# Fitting a nanobody to the helices of an acylphosphatase

A tryptophan is the only aromatic residue in a mostly helical patch on the acylphosphatase of Cupriavidus pinatubonensis. The rest of the patch is largely alanines, larger aliphatic side chains and polar amides, and it is the site for the nanobody designs examined here.

The target sequence: METWHMTAHGRVQGVGYRAGCAQAAIALGVRGWVRNRADGTVEVMASGTIQQLEALRNWMQAGPPAAHVARVDVEPGQGKFEDFDLRPTL

The starting nanobody: QVQLVESGGGMVQPGGSLRLSCAASGFDFRSDAMSWVRRAPGKGPEWVSTIILSGDIVNYADSVKGRFTISRDNAKNTLYLQMNSLKPEDTALYYCAALDSLFFFFHWGQGTQVTVSS

Co-folded model of the target and the binder:
Amino acid sequence: METWHMTAHGRVQGVGYRAGCAQAAIALGVRGWVRNRADGTVEVMASGTIQQLEALRNWMQAGPPAAHVARVDVEPGQGKFEDFDLRPTL
Amino acid sequence: QVQLVESGGGMVQPGGSLRLSCAASGFDFRSDAMSWVRRAPGKGPEWVSTIILSGDIVNYADSVKGRFTISRDNAKNTLYLQMNSLKPEDTALYYCAALDSLFFFFHWGQGTQVTVSS
Repeated sequence: METWHMTAHGRVQGVGYRAGCAQAAIALGVRGWVRNRADGTVEVMASGTIQQLEALRNWMQAGPPAAHVARVDVEPGQGKFEDFDLRPTL
Repeated sequence: QVQLVESGGGMVQPGGSLRLSCAASGFDFRSDAMSWVRRAPGKGPEWVSTIILSGDIVNYADSVKGRFTISRDNAKNTLYLQMNSLKPEDTALYYCAALDSLFFFFHWGQGTQVTVSS
């Protein structure tokens, strides 16, 4: 089990990214949360096996059809989670 | 048109077994992962198991590990969940899900009901 802090950059807000990310995480068994940031990015805290987290990151690189993802930054994260939650924009 | 159709659910006594199937049809199936997700009455979705692309890696929720086995038959384009030693807490609607990384959609089935009761 690891926790990754990931940030998606590009045209990633207002395109269904959070909802798509949450569905991907649930299907993959990844726990954590997703939220929009005021700077236009989408922020994810994700916990799972390395293989589950890599699958979620691959989804995040592509994003939903309306998105244009420039990059996804990955950093060490923290926390333990029981589900995957959509959080308010900060 | 993409379809995922689950079957094999039913009523069974505690300790019994069931085998769920998920037939995929209607597209050039390319998926990074296929999964089973369940929803018990009054609860949110609970991940059960994932088989990751190429079939090399399978993962299970702790609550089902050692009792459930996920597998795939590529010739039949079908995902399976073998459920042994069933418990009342396994009662749920079981959904098949597939990540289509080419079109960036999740395909979900309609679910098959599993009821474990005396």

Residues are numbered sequentially along each chain, without an antibody numbering scheme. All structures and binding changes are a computational model's predictions, and none has been observed in an experiment.

At the start, the nanobody's Ser35 and Thr50 hydrogen-bond to the backbone of target Ala27, while framework residues Pro45, Trp47 and Trp108 cover target Ile26 through Gly29. Each mutant is built on, and compared with, the current lead, initially this starting design.

## The CDR2 and CDR3 loops

What do Gly55Thr and Ile57Asp in CDR2, with Phe106Leu in CDR3, achieve? Predicted affinity is about the same, so none is kept. Leu106 lies against target Gln23 and Ala27, where phenylalanine meets Ala24 and Ala27. Asp57 rests on target Gln51 as isoleucine does, and position 55 makes no lasting contact.

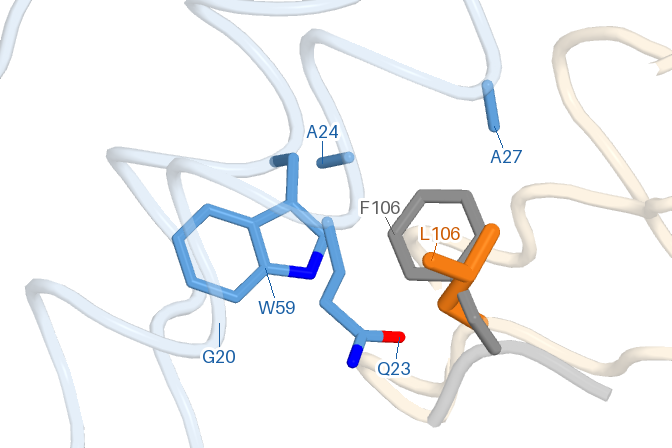
Phe106Leu is shown with the old side chain in gray, the new one in orange and target residues, including Gln23, Ala24 and Ala27, in blue. Each close-up shows one of several predicted models, with close polar atoms joined by dashes; a bond that most other predictions lack is treated as absent in the text.

How does Ile52Trp in CDR2 fare? It is predicted to improve binding greatly and becomes the current lead. Isoleucine only grazes target Gln51, whereas tryptophan spreads across Leu28, Gln51, Gln52 and Ala55. Its broad ring probably fills space the smaller side chain leaves open, burying surface on both helices.

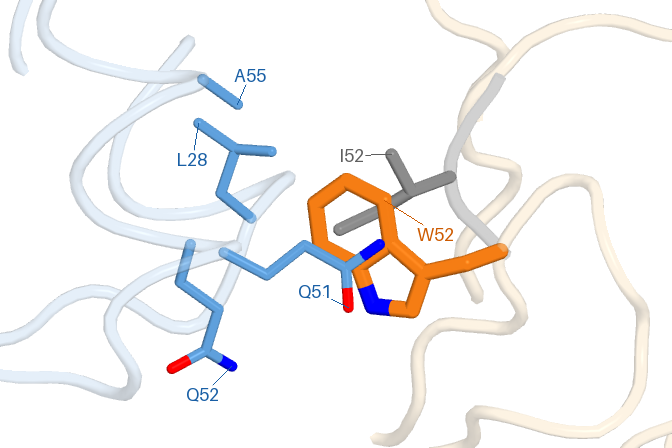
Ile52Trp appears beside target Leu28, Gln51, Gln52 and Ala55.

What if Gly55Thr, Ile57Asp and Phe106Leu return, joined by Phe29Val in CDR1? The calculation finds little difference, and the current lead stays. Leu106 trades target Leu28 for Gln23. Trp52 gains a hydrogen bond to target Gln51, but Thr55 and Asp57 merely brush that residue, and Val29 remains outside the interface.

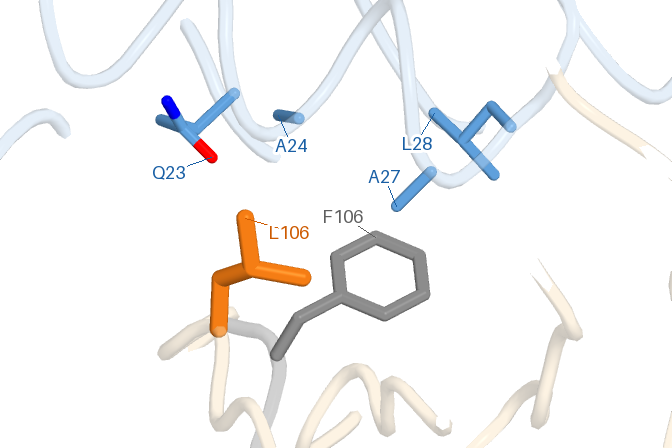
Phe106Leu is drawn with target Gln23, Ala24, Ala27 and Leu28.

## The aromatic positions 52 and 104

What comes of Trp52Thr, Phe104Trp and Phe106Leu together? This mutant is inferior by the score and is dropped. The nanobody shifts its pose, and Trp104 in CDR3 covers a wide area that includes target Tyr17, Trp59 and Pro64. Thr52, however, loses all of the tryptophan's contacts, suggesting that the new CDR3 packing cannot make up for the loss in CDR2.

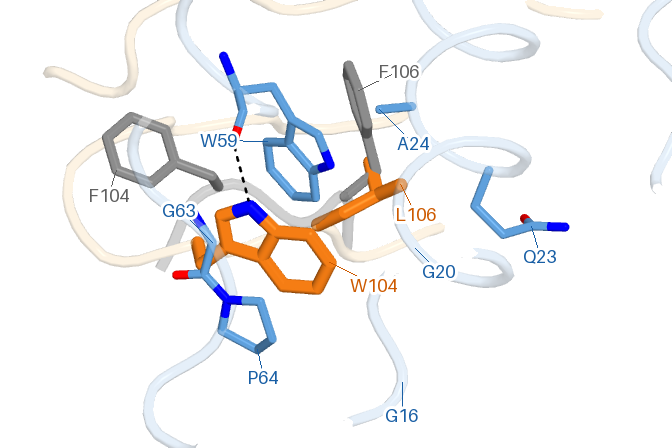
Phe104Trp and Phe106Leu are shown near target Gln23, Trp59 and Pro64, with the old binder laid onto the new pose.

And Trp52Tyr with Ile57His and Phe104His? Predicted affinity is lower, so the current lead stands. His57 hydrogen-bonds to target Gln51, and the backbone of His104 to target Trp59. Tyr52 retains target Gln51 and Ala55 but misses Leu28 and Gln52. The smaller ring may be the cost, though this mutant does not isolate it.

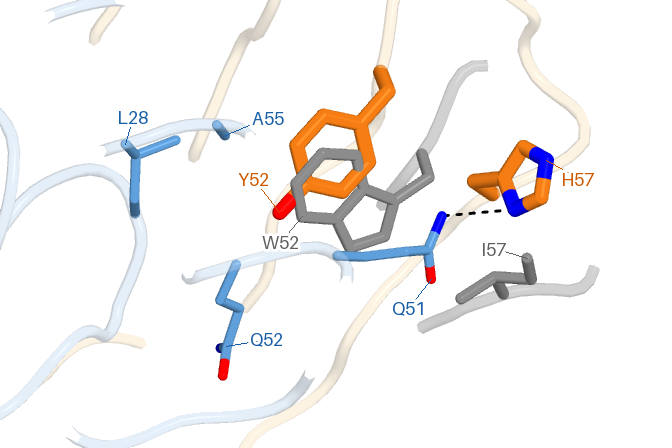
Trp52Tyr and Ile57His appear with target Leu28, Gln51, Gln52 and Ala55.

## CDR3 and its neighbors

Where do Ile57Asp, Ser101Met and Phe106Leu take the design? The calculation favors them, and all three enter the current lead. Met101 reaches target Ala55, which serine does not, and Leu106 settles on target Gln23 and Ala24. Both Asp57 and Trp52 hydrogen-bond to target Gln51, whose amide can donate and accept. Methionine may be what separates this from the earlier neutral combinations, but those also carry other replacements.

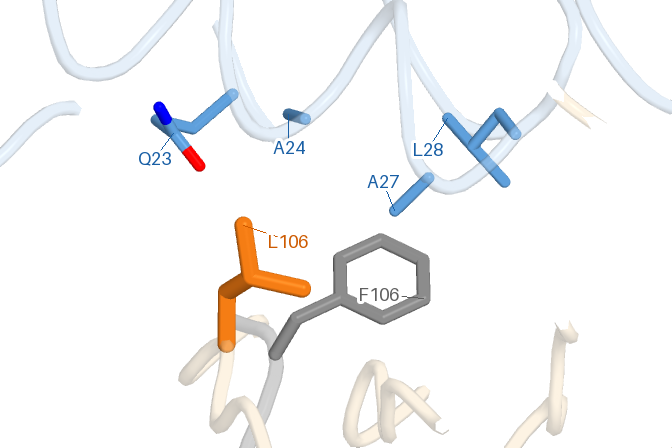
Phe106Leu is pictured among target Gln23, Ala24, Ala27 and Leu28.

What does Phe104His do alone? It is predicted to impair binding slightly and is not kept. Phenylalanine lies across target Asn58, Trp59 and Ala62, while histidine holds only Ala62. The smaller, more polar ring seems to cover this patch less well here.

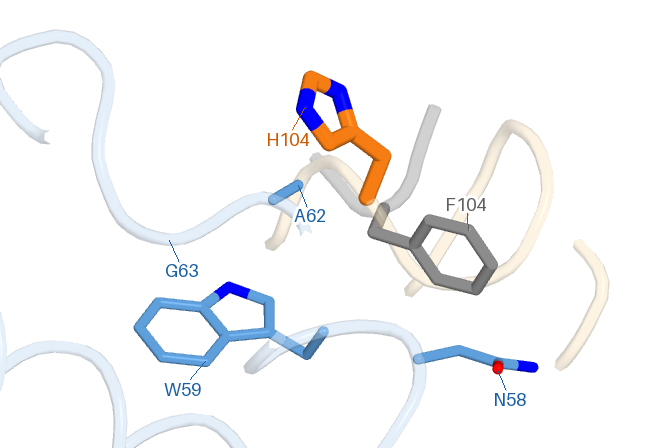
Phe104His is shown by target Asn58, Trp59, Ala62 and Gly63.

How about Asp32Asn, Gly55Thr, Phe103Asn and Phe105Asp? This mutant is superior by the score and takes over as the current lead. The contacts do not explain why: position 103 skims target Ala62 before and after, and the others have no stable partner. Removing two greasy rings with little to pack against could suit CDR3, but that is conjecture.

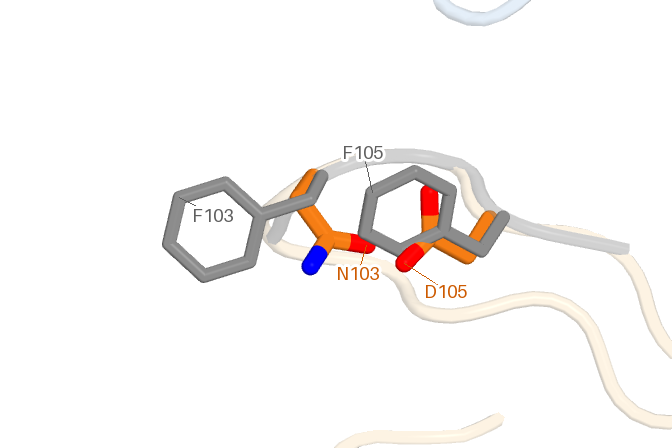
Phe103Asn and Phe105Asp are shown, with no target residue close enough to draw.

How does Phe104His behave in this altered loop? Predicted affinity is essentially unchanged, and phenylalanine stays. This time histidine keeps target Asn58, Trp59 and Ala62, and its backbone hydrogen-bonds to Trp59. The effect of a replacement apparently depends on the surrounding sequence.

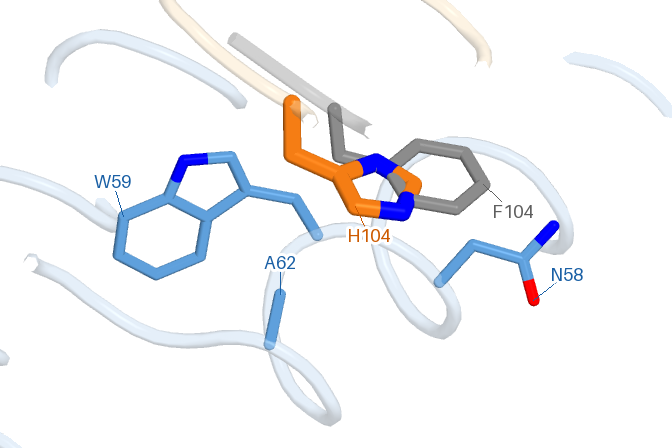
Phe104His appears against target Asn58, Trp59 and Ala62.

What follows from Val58Thr, Asp100Leu and Phe104Gln? They are slightly disfavored by the calculation and set aside. Gln104 preserves the ring's contacts and adds hydrogen bonds with target Trp59, while binder positions 58 and 100 stay unengaged. Elsewhere, Asp57 loses its bond to target Gln51 and Leu106 leaves target Ala24, which may outweigh the gains.

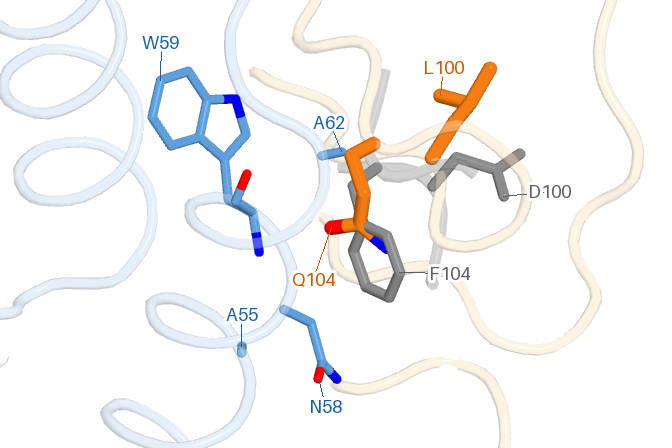
Phe104Gln and Asp100Leu are drawn with target Ala55, Asn58, Trp59 and Ala62.

## CDR1 and the base of CDR2

Does Thr50Met change anything? By the score it is about level with the current lead, which remains in place. Threonine only lightly touches target Ala27 and Leu28. Methionine packs against Leu28, a sensible hydrophobic pairing that brings no computed benefit.

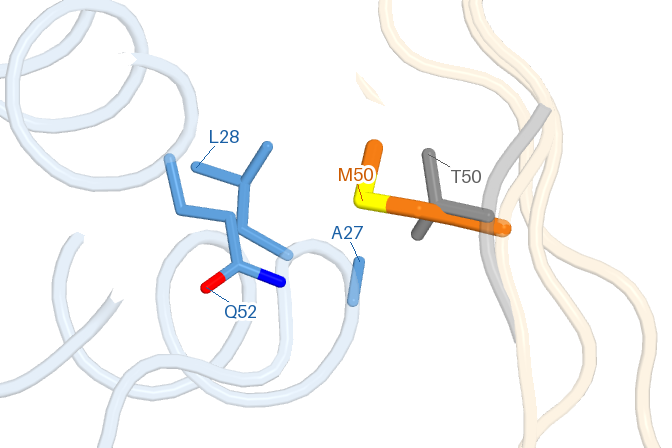
Thr50Met is shown near target Ala27, Leu28 and Gln52.

What happens with Arg30Tyr, Ser31Asp and Phe104Gly? The set is predicted to impair binding and is discarded. Neither CDR1 position engages the target before or after. Gly104 makes a backbone hydrogen bond to target Trp59 but has no side chain to cover Asn58, Trp59 and Ala62, a loss that may contribute.

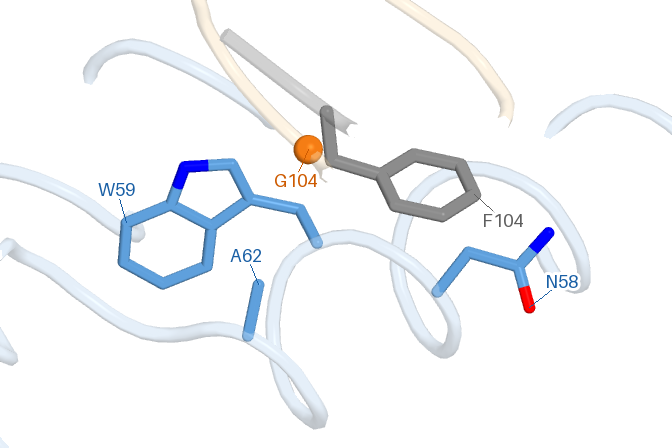
Phe104Gly is pictured with target Asn58, Trp59 and Ala62.

And Phe29Val by itself? Predicted affinity hardly moves, so it is not adopted. Neither side chain holds a target contact, and new framework contacts with target Pro88 and Leu90 make no evident difference.

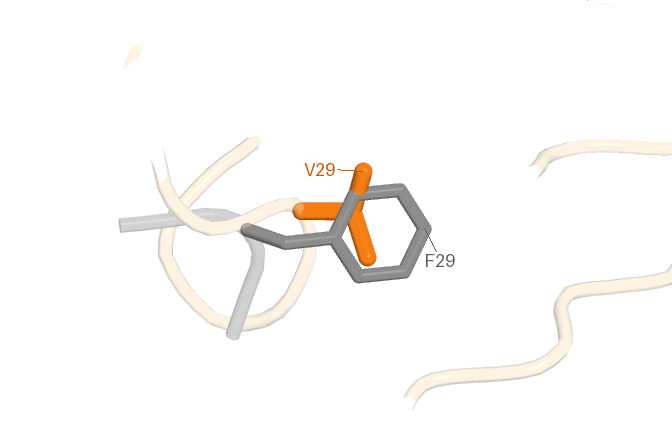
Phe29Val is shown without target residues, as none lies near enough.

## The loops around target Leu28

What is the effect of Ala33Ile, Leu53Pro, Phe104Gly and Asp105Gln? The calculation rates them about even with the current lead, which stays. Gly104 again gives up the ring's packing, and positions 53 and 105 remain uninvolved, but Ile33 newly reaches target Leu28. That hydrophobic contact might offset the missing ring, although it is never tested alone.

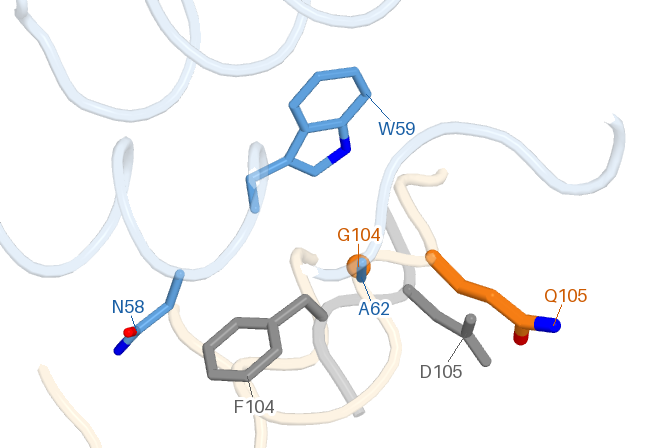
Phe104Gly and Asp105Gln appear with target Asn58, Trp59 and Ala62.

How do Leu99Arg, Met101Ser and Asp105Arg fare in CDR3? Predicted affinity is far lower, and the mutant is rejected. Leu99 rests on target Leu28, whereas arginine only grazes Ala55. Ser101 loses methionine's light touch on target Ala55, Arg105 finds target Pro65, and Trp52 no longer hydrogen-bonds to target Gln51. Putting a charge in place of a hydrophobic contact is a plausible cause, but the three effects cannot be separated.

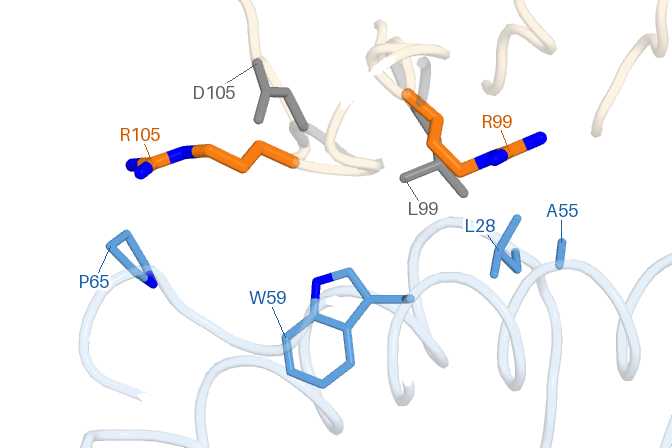
Leu99Arg and Asp105Arg are drawn with target Leu28, Ala55, Trp59 and Pro65.

## The whole interface

The best design overall carries Asp32Asn, Ile52Trp, Gly55Thr, Ile57Asp, Ser101Met, Phe103Asn, Phe105Asp and Phe106Leu. Its predicted affinity is far higher than that of the starting nanobody, and its interface is modelled with confidence.

Its sequence: QVQLVESGGGMVQPGGSLRLSCAASGFDFRSNAMSWVRRAPGKGPEWVSTIWLSTDDVNYADSVKGRFTISRDNAKNTLYLQMNSLKPEDTALYYCAALDMLNFDLHWGQGTQVTVSS

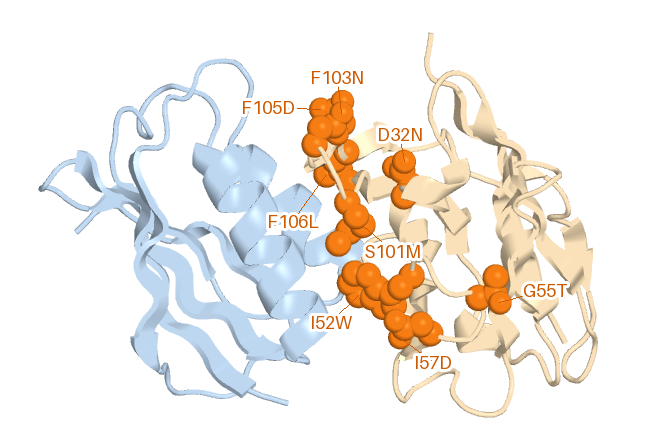
The final complex shows the target in pale blue and the binder in pale orange, with side chains that differ from the start as orange spheres.

Above all, the predictions favor tryptophan at binder position 52, spanning target Leu28, Gln51, Gln52 and Ala55. Less directly, they support a hydrogen-bond acceptor at 57 for target Gln51, leucine at 99 for target Leu28 and methionine at 101 near target Ala55. Binder position 106 accepts leucine or phenylalanine. Phenylalanine at 104 suits the patch around target Trp59, though some backgrounds tolerate its loss. Beneath these, Ser35 bonds to the target backbone and hydrophobic framework residues cover target Ile26 through Gly29.

The calculation disfavors mutants that shrink Trp52 or bring arginines to binder positions 99 and 105. It also argues against trading broad packing for extra hydrogen bonds, while polar side chains appear welcome at CDR3 positions that scarcely meet the target.